Side-chain replacements in a nanobody modelled against PolX

The starting design was a 113-residue nanobody (VHH), modelled against a largely helical site on DNA polymerase/3'-5' exonuclease PolX from Verrucomicrobiota, possibly a single domain of that protein. All structures and binding outcomes described here were computed, not measured.

Target sequence: MMEKNDIASVLDEIATFMELTGENPFKIRAYSAGARILENMTEDLGEVIASGKLADIPGLGEALVDKITTLRRDGVLPFHQKLKASIPAGLLEVMQIPGSARRRSARSGRSSPSRISRN

Starting nanobody: QVQLQESGGGLVQPGGSLRLSCAASGTTYSIDDMGWYRQAPGKERELVASIYEDDDTKYAESVEGRFTISRDNVKNTLYLQMNSLKPEDTAMYYCRDRWTGSWGQGTQVTVSS

The two are predicted to dock like this:
Amino acid sequence: MMEKNDIASVLDEIATFMELTGENPFKIRAYSAGARILENMTEDLGEVIASGKLADIPGLGEALVDKITTLRRDGVLPFHQKLKASIPAGLLEVMQIPGSARRRSARSGRSSPSRISRN
Amino acid sequence: QVQLQESGGGLVQPGGSLRLSCAASGTTYSIDDMGWYRQAPGKERELVASIYEDDDTKYAESVEGRFTISRDNVKNTLYLQMNSLKPEDTAMYYCRDRWTGSWGQGTQVTVSS
């Protein structure tokens, strides 16, 4: 069974991949918000699912509840695997490298005298 | 908000077939996680079939092998092909968008000899 914070990380990754592929912004926001809900949840996720109360949590729609339940039970979500496979391998590597071209980190100030960047 | 309209219900003899349609409007995005549900008189509404964004499908045990859920993203329409119909399939059938929670108004299916 997948732990709550690992499930949240998968939801965040899905949101990121969907943004890269130009998917529905409503769903992107739902995945991201779902990740935050899980991270901030104080209740035991397994008990909440077993009691049927996961769908009662504001911000979790039926589609997302199913995906969380599948991840908890199976530790993998086939949709996630297919979506990840659709992302070019080179783009995946860039996304995984901390600090690479900042990935458009306009928020960073000047960080290194050897080159310039605004993050 | 997505608006859903079912059609294709009716009266049919046991062993017959019907195809239900659910037209989606009020959105620029393709329909996605969708489901067909049914409610017989005096019973709770139950999931009949679901289809997910990756085209995976799931069916209630009572309909597996007889019903097929499908989606046409060009027409933004969800379908339920119902074959080998039985009197116990008699119910109001509803389409649901499982992301937004929106329901259609329902279409009646009646299977009687």
């Amino acid at each position: 069974m997948m732990e709550k914070n690992d499930i949240a990380s998968v939801l965040d990754e899905i949101a990121t991949f969907m943004e890269l592929t130009g998917e529905n912004p409503f769903k992107i926001r739902a995945y991201s918000a779902g990740a935050r809900i899980l991270e901030n949840m104080t209740e035991d996720l397994g008990e909440v699912i077993a009691s049927g109360k996961l769908a009662d949590i504001p911000g979790l729609g039926e589609a997302l509840v199913d995906k969380i339940t599948t991840l908890r039970r199976d530790g993998v979500l086939p949709f996630h695997q297919k979506l990840k496979a659709s992302i070019p391998a080179g783009l995946l590597e860039v996304m995984q490298i901390p600090g690479s071209a900042r990935r458009r980190s306009a928020r960073s100030g000047r960080s290194s005298p050897s080159r310039i960047s605004r993050n | 908000q997505v608006q859903l309209q079912e059609s294709g219900g009716g009266l049919v003899q046991p062993g017959g077939s019907l195809r239900l349609s659910c037209a989606a409007s009020g959105t620029t995005y393709s329909i996605d996680d969708m489901g067909w549900y049914r409610q017989a008189p005096g019973k709770e509404r139950e999931l009949v079939a679901s289809i997910y964004e990756d085209d995976d499908t799931k069916y209630a045990e009572s309909v597996e092998g007889r019903f097929t859920i499908s989606r046409d993203n060009v027409k933004n329409t969800l379908y339920l092909q119902m074959n080998s119909l039985k009197p116990e399939d008699t119910a109001m059938y509803y389409c649901r968008d499982r992301w937004t929670g929106s329901w259609g108004q329902g279409t009646q299916v009646t299977v009687s000899s």

Residues are numbered sequentially along each chain, not by an antibody scheme. In the starting pose, CDR3 Trp99 lay among target Lys27, Ala30, Tyr31, Ala63, Leu64 and Lys67. Binder Arg96 formed a salt bridge with target Glu62, and Arg98 with Glu62 and Asp66, while framework Tyr37 hydrogen-bonded to Glu62. Binder Asp32 paired with target Lys27, and Asp33 and Glu53 with Lys67. Every replacement below was made in the nanobody, and each candidate was built on and compared with the current lead, initially this design.

1. Asp32→Trp in CDR1 and Arg98→His in CDR3 were predicted to make the binder worse at holding the target. Trp32 touched target Asn24 and Lys27 but could not keep the salt bridge to Lys27. His98 retained the backbone hydrogen bond to target Ala63 without pairing with Glu62 or Asp66, and binder Tyr37 lost its bond to Glu62. Reduced charge pairing was a plausible cause.

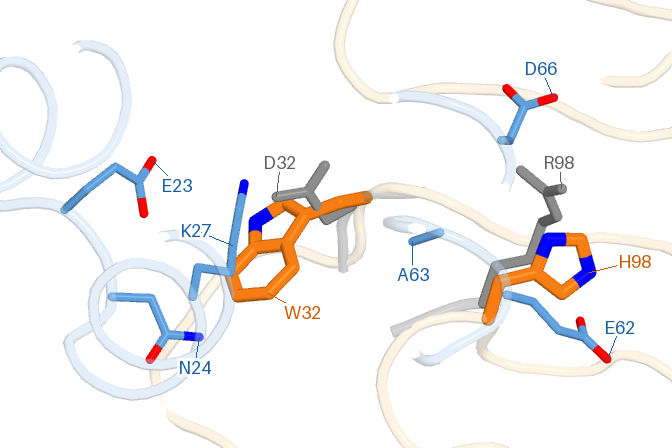
Asp32→Trp and Arg98→His near target Lys27, Glu62 and Asp66, with old side chains gray, new ones orange and target residues blue. Only one of the repeated predictions is pictured each time, with dashes for its possible hydrogen bonds; the text goes by what most predictions agree on, which may be fewer bonds.

2. Arg96→His and Arg98→Pro, both in CDR3, were annotated as affinity-enhancing in the prediction. His96 met target Glu62 with a hydrogen bond and close contact in place of a salt bridge. Pro98 gave up the pairing with Glu62 and Asp66 but stayed against Glu62 and Ala63, its backbone bond intact. The contacts did not explain the gain, although proline may have stiffened the loop. This candidate became the current lead.

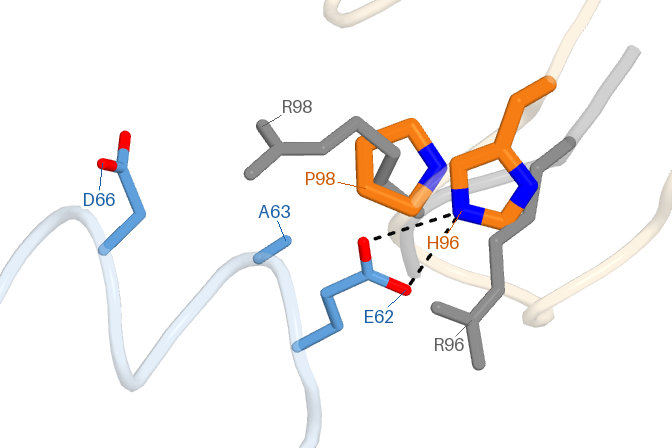
Arg96→His and Arg98→Pro with target Glu62, Ala63 and Asp66.

3. Tyr29→Phe and Asp32→Trp in CDR1, with Asp54→Asn in CDR2, gave a steep decline in predicted affinity. In the current lead, Tyr29 had rested on target Glu23, Asn24 and Pro25, Asp32 had paired with Lys27, and Asp54 had grazed Pro78, Phe79 and Lys82. The candidate could not be placed reliably on the target, so its contacts could not be interpreted.

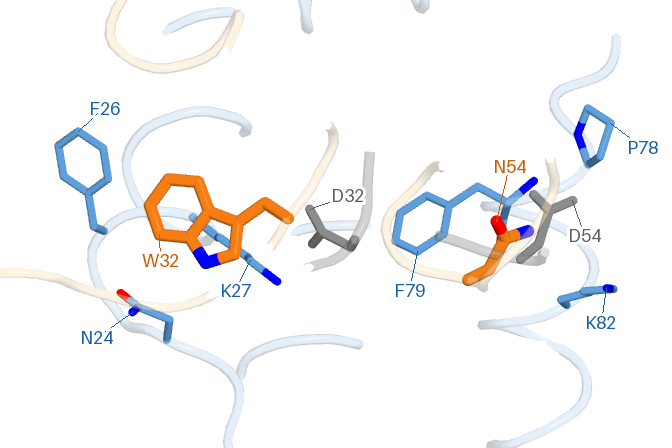
Asp32→Trp and Asp54→Asn with target Lys27, Phe79 and Lys82.

4. Ser30→Asn in CDR1 and Pro98→Lys in CDR3 were read as a probable gain in predicted affinity. Ser30 had only brushed target Lys27, and Asn30 made no lasting contact. Lys98 restored salt bridges to target Glu62 and Asp66 while keeping the backbone bond to Ala63. Binder Tyr52 also gained a hydrogen bond to Asp66, and Glu53 paired with Lys27. A flexible cation plausibly suited this acidic patch, though its effect was not isolated. Both replacements were carried forward.

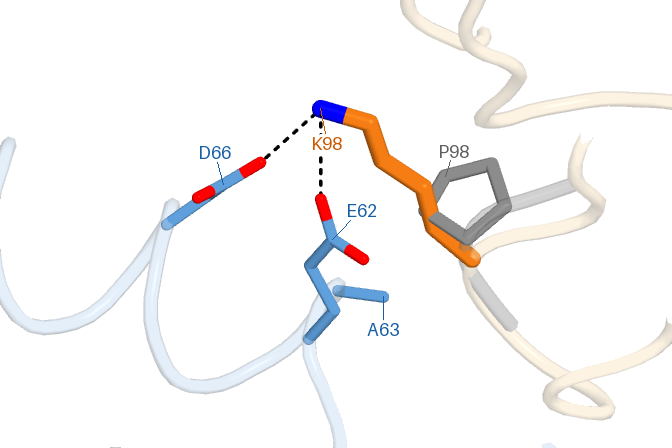
Pro98→Lys with target Glu62, Ala63 and Asp66.

5. After Tyr52→Ile and Glu53→Trp in CDR2, modelled binding was greatly reduced. Ile52, having no hydroxyl, lost the hydrogen bond to target Asp66 and only skimmed Phe79. Trp53 lay against target Phe79, Lys82 and Leu83 but forfeited the salt bridge to Lys27. The pose shifted, and binder Asp54 lost its bonds to Phe79 and Lys82. Added hydrophobic contact apparently did not compensate for these polar interactions.

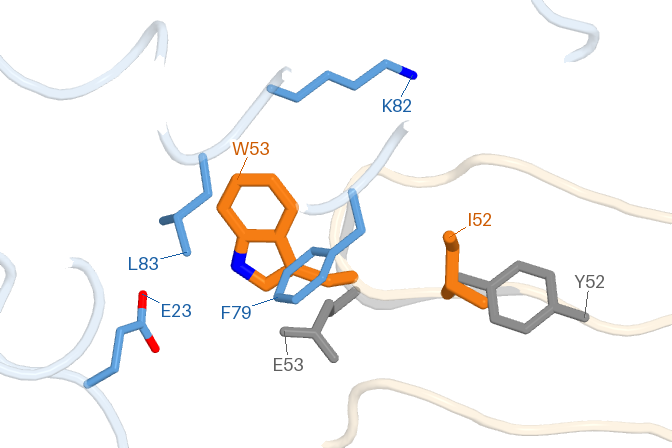
Tyr52→Ile and Glu53→Trp near target Phe79, Lys82 and Leu83, with the old binder superposed on the new pose.

6. Tyr29→Thr and Asp33→Ala in CDR1, with His96→Ile in CDR3, were predicted to impair binding severely. Thr29 no longer reached target Asn24 and Pro25, Ala33 could not pair with Lys67, and Ile96 could not hydrogen-bond to Glu62. Binder Glu53 also parted from Lys27. Nonpolar side chains now faced charged partners, which may have contributed to the loss.

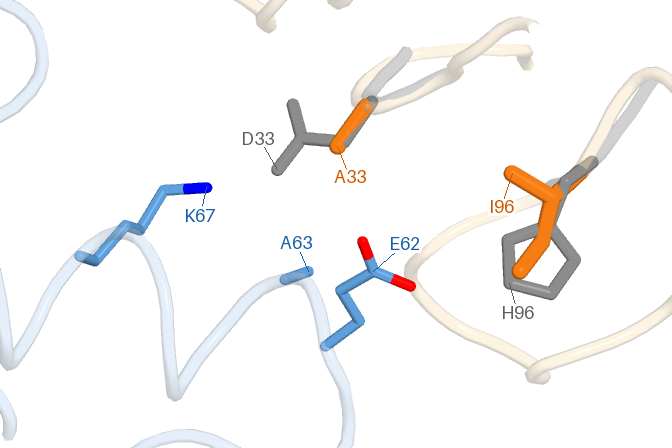
Asp33→Ala and His96→Ile with target Glu62, Ala63 and Lys67.

7. Tyr29→Arg and Asp33→Glu in CDR1, with Asp54→Ile in CDR2, left the binder about as good at holding the target, according to the prediction. Arg29 lay along target Asn24, Phe26 and Lys27, and Glu33 preserved the salt bridge to Lys67. Ile54 exchanged hydrogen bonds to target Phe79 and Lys82 for nonpolar contact with Pro78, Phe79 and Lys82. Binder Thr28 and Glu53 gained hydrogen bonds while Tyr37 and Tyr52 lost theirs, so the changes may have cancelled. None was carried forward.

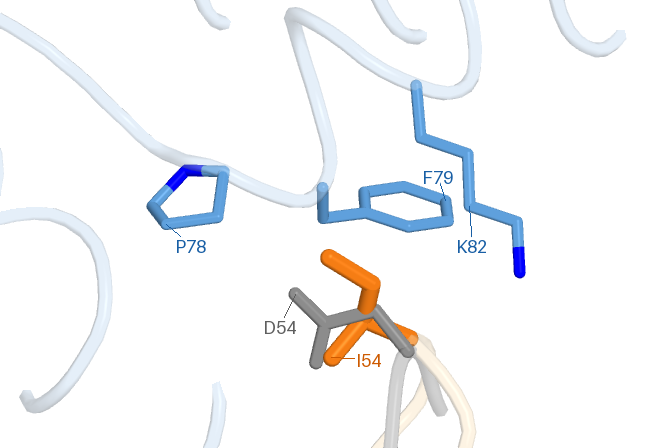
Asp54→Ile with target Pro78, Phe79 and Lys82.

8. Tyr29→Phe in CDR1 and Lys98→Arg in CDR3 were annotated as strongly affinity-reducing in the model. Phe29 touched target Asn24 and Lys27 instead of Asn24 and Pro25. Arg98 kept the salt bridge to target Asp66 but not to Glu62. The pose moved, and binder Tyr37 and Tyr52 lost their hydrogen bonds to these acids, suggesting that conserving charge was not enough to preserve the network.

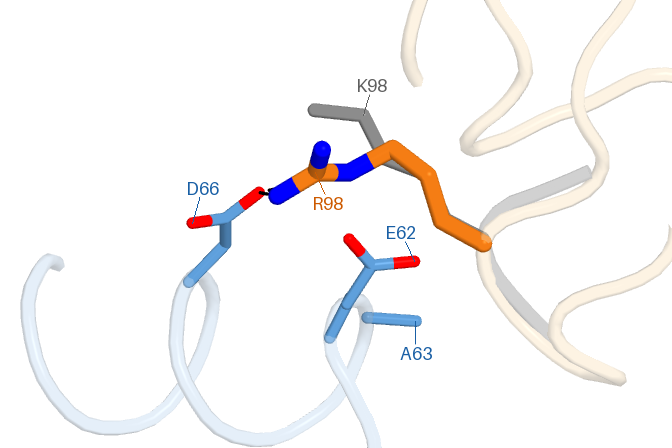
Lys98→Arg with target Glu62, Ala63 and Asp66.

9. Tyr29→Phe alone produced a decline in predicted affinity from the current lead. Without its hydroxyl, the CDR1 ring still touched target Asn24 but no longer Pro25. No hydrogen bond had been seen there, so this small change in contact was at most a partial explanation.

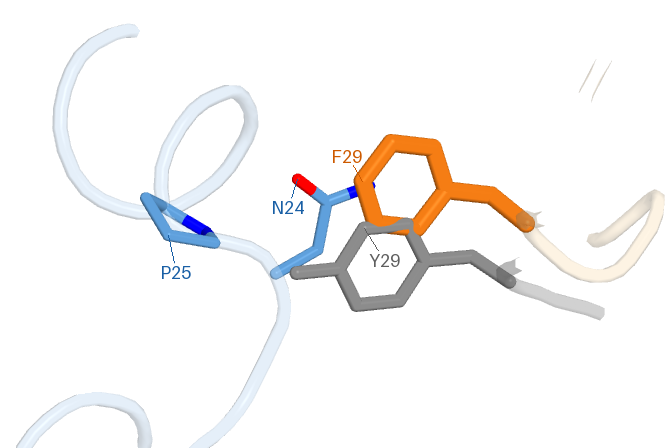
Tyr29→Phe with target Asn24 and Pro25.

10. Tyr52→Lys in CDR2 and Lys98→Asp in CDR3 amounted to a probable loss in computed affinity. Lys52 formed a salt bridge to target Asp66 where tyrosine had hydrogen-bonded. Asp98, however, lost the pairing with Glu62 and Asp66 and placed a negative charge beside Glu62, from which binder Tyr37 detached. The repulsion may have outweighed the new pairing.

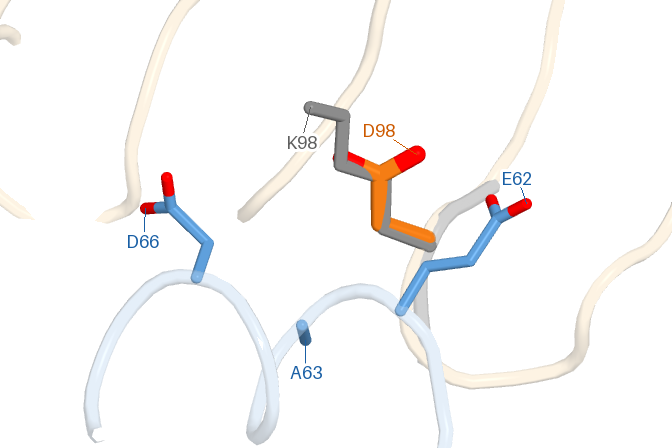
Lys98→Asp with target Glu62, Ala63 and Asp66.

11. Following Lys98→Thr in CDR3, predicted binding fell sharply. Thr98 kept neither the salt bridges to target Glu62 and Asp66 nor the backbone bond to Ala63. The binder shifted, Asp33, Tyr37 and Tyr52 lost their polar partners, and binder Asp32 came near the like-charged target Glu23. Because uncharged proline had been tolerated in an earlier lead, the lost backbone anchor may have mattered alongside the charge.

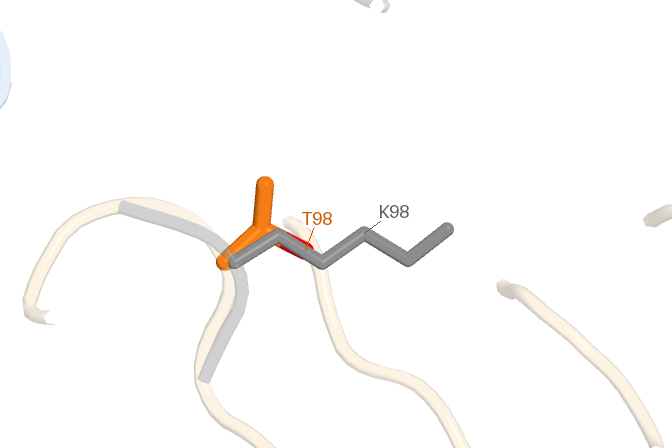
Lys98→Thr, with the old binder superposed on the new pose and no target residue near enough to draw.

12. Asp54→Val in CDR2 was predicted to improve binding. Aspartate had hydrogen-bonded to the backbone of target Phe79 and, through its own backbone, to Lys82. Valine gave up these bonds and settled against Pro78 and Lys82, while binder Glu53 lost its pairing with Lys27. A compact nonpolar group may have suited the proline ring and lysine methylenes better than a carboxylate, which is costly to desolvate. This candidate became the current lead.

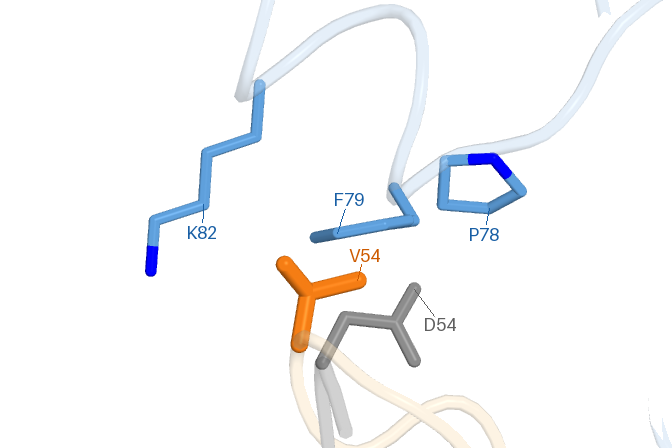
Asp54→Val with target Pro78, Phe79 and Lys82.

13. With Tyr29→Phe in CDR1 and Val54→Leu in CDR2, the model showed a binder much worse at holding the target. Phe29 touched target Asn24 as tyrosine had. The longer Leu54 left target Pro78 for Phe79, Lys82 and Leu83, forming a backbone bond to Lys82. Losing Pro78 may have mattered, but the contacts did not account for so large a drop.

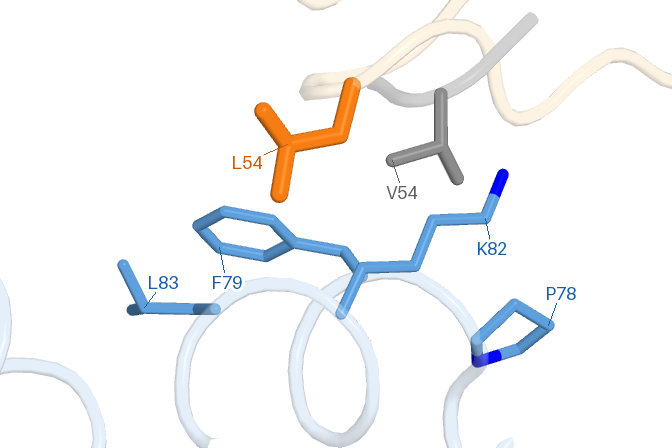
Val54→Leu with target Pro78, Phe79, Lys82 and Leu83.

14. Lys98→Arg alone, in CDR3, was annotated as lowering predicted affinity. As in candidate 8, arginine kept the backbone bond to target Ala63 and the salt bridge to Asp66 but lost that to Glu62. Lysine's compact ammonium group seemed to fit between these acids better than the broad guanidinium did in this setting.

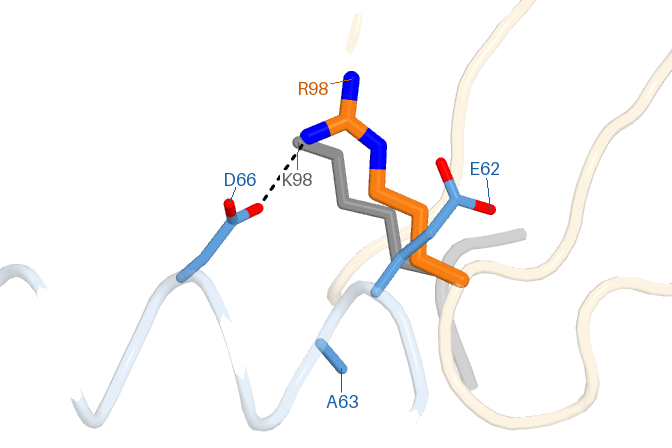
Lys98→Arg with target Glu62, Ala63 and Asp66.

15. Glu53→Tyr in CDR2 brought a large decline in computed affinity. Tyr53 stayed against target Phe79 and hydrogen-bonded to Glu23, but the salt bridge to Lys67 disappeared, and binder Val54 slid from Pro78 toward Phe79. Together with candidate 5, this suggested that position 53 was better served by an acid facing the target's lysines than by an aromatic ring.

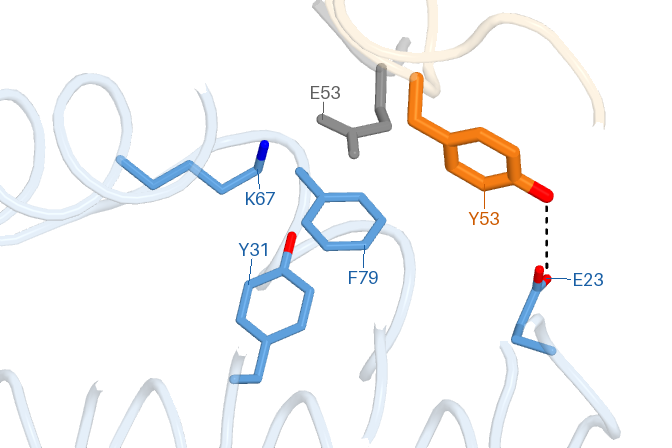
Glu53→Tyr with target Glu23, Tyr31, Lys67 and Phe79.

16. Tyr29→Val in CDR1 and Lys98→Glu in CDR3 were read as a probable large loss in predicted affinity. Val29 fell out of contact with target Asn24. Glu98 kept the backbone bond to target Ala63 but traded the salt bridges for a like charge near Glu62. Binder Tyr37, Tyr52 and Glu53 also lost their polar interactions. As in candidate 10, an acid appeared ill-suited to this acidic patch.

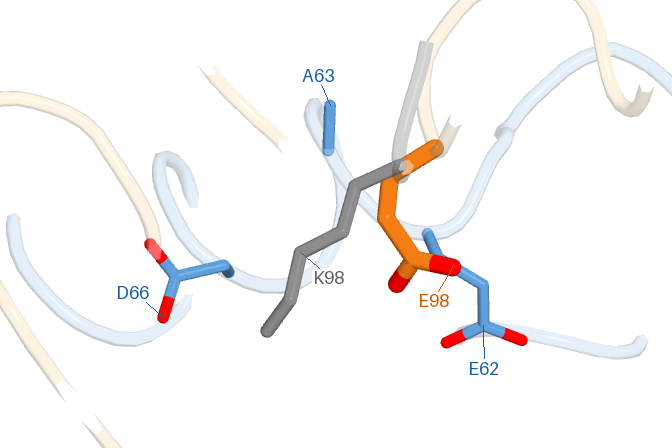
Lys98→Glu with target Glu62, Ala63 and Asp66.

17. After Tyr52→Arg and Lys58→Ile in CDR2, modelled binding was reduced. Arg52 replaced the tyrosine's hydrogen bond to target Asp66 with a salt bridge and bonded to Thr70. Ile58 removed a like charge near target Arg73 and made no stable contact. Both changes looked favorable locally, but binder Lys98 lost its salt bridge to Glu62, possibly because the cations competed around the same acids.

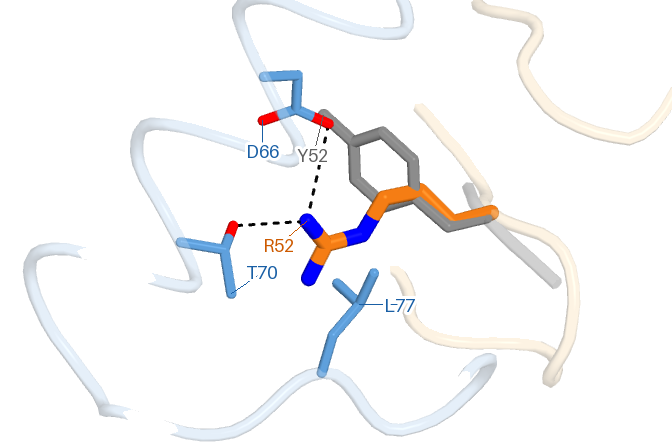
Tyr52→Arg with target Asp66, Thr70 and Leu77.

18. Tyr29→Phe and Ile31→Leu in CDR1, with His96→Arg in CDR3, were predicted to improve binding. Phe29 drew away from target Asn24, and position 31 had no persistent target contact before or after. Arg96 turned the hydrogen bond with target Glu62 into a salt bridge, and binder Asp56 came against Pro78. The restored charge pair was a plausible contributor, but no replacement was isolated, and candidate 2 had improved without Arg96. All three were carried forward.

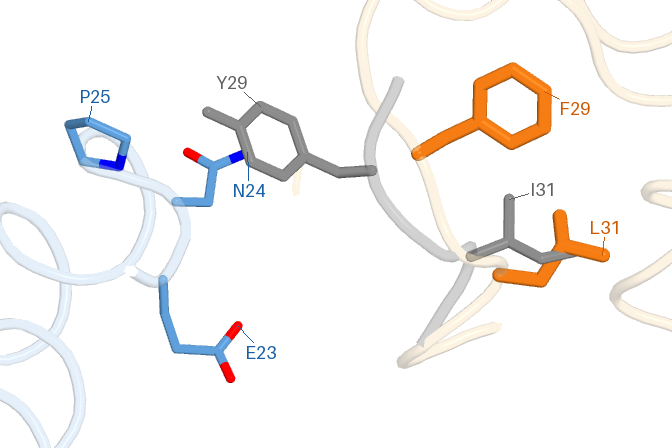
Tyr29→Phe and Ile31→Leu near target Glu23, Asn24 and Pro25.

Candidate 18 was the best design overall, with a confidently modelled interface and far better predicted binding than the start. Its net replacements were Tyr29→Phe, Ser30→Asn, Ile31→Leu, Asp54→Val and Arg98→Lys.

Final nanobody: QVQLQESGGGLVQPGGSLRLSCAASGTTFNLDDMGWYRQAPGKERELVASIYEVDDTKYAESVEGRFTISRDNVKNTLYLQMNSLKPEDTAMYYCRDKWTGSWGQGTQVTVSS

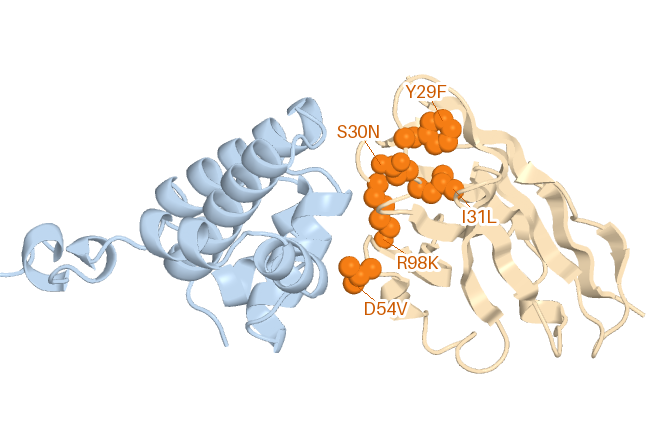
The final complex, with the target pale blue, the binder pale orange and side chains that differ from the start shown as orange spheres.

The predictions favored a binder that complemented the target's charges on either side of a large aromatic residue. That residue, Trp99, lay among target Phe26, Lys27, Ala30, Tyr31, Ala63, Leu64 and Lys67; it was never replaced, so its importance was inferred from contacts alone. Target Glu62 and Asp66 were best met by lysine at binder position 98, with its backbone bonded to Ala63, supported by Arg96 and the hydroxyls of Tyr37 and Tyr52. Target Lys27 and Lys67 were matched by acids at binder positions 32, 33 and 53, and target Pro78 and Lys82 by a small nonpolar valine at 54. The effect of Phe29 appeared to depend on its surroundings.

The predictions disfavored threonine or arginine in place of Lys98, and tyrosine in place of Glu53. With less certainty, since these came alongside other replacements, they also disfavored acids at 98, cations or isoleucine at 52, leucine at 54, and loss of the acids at 32 and 33.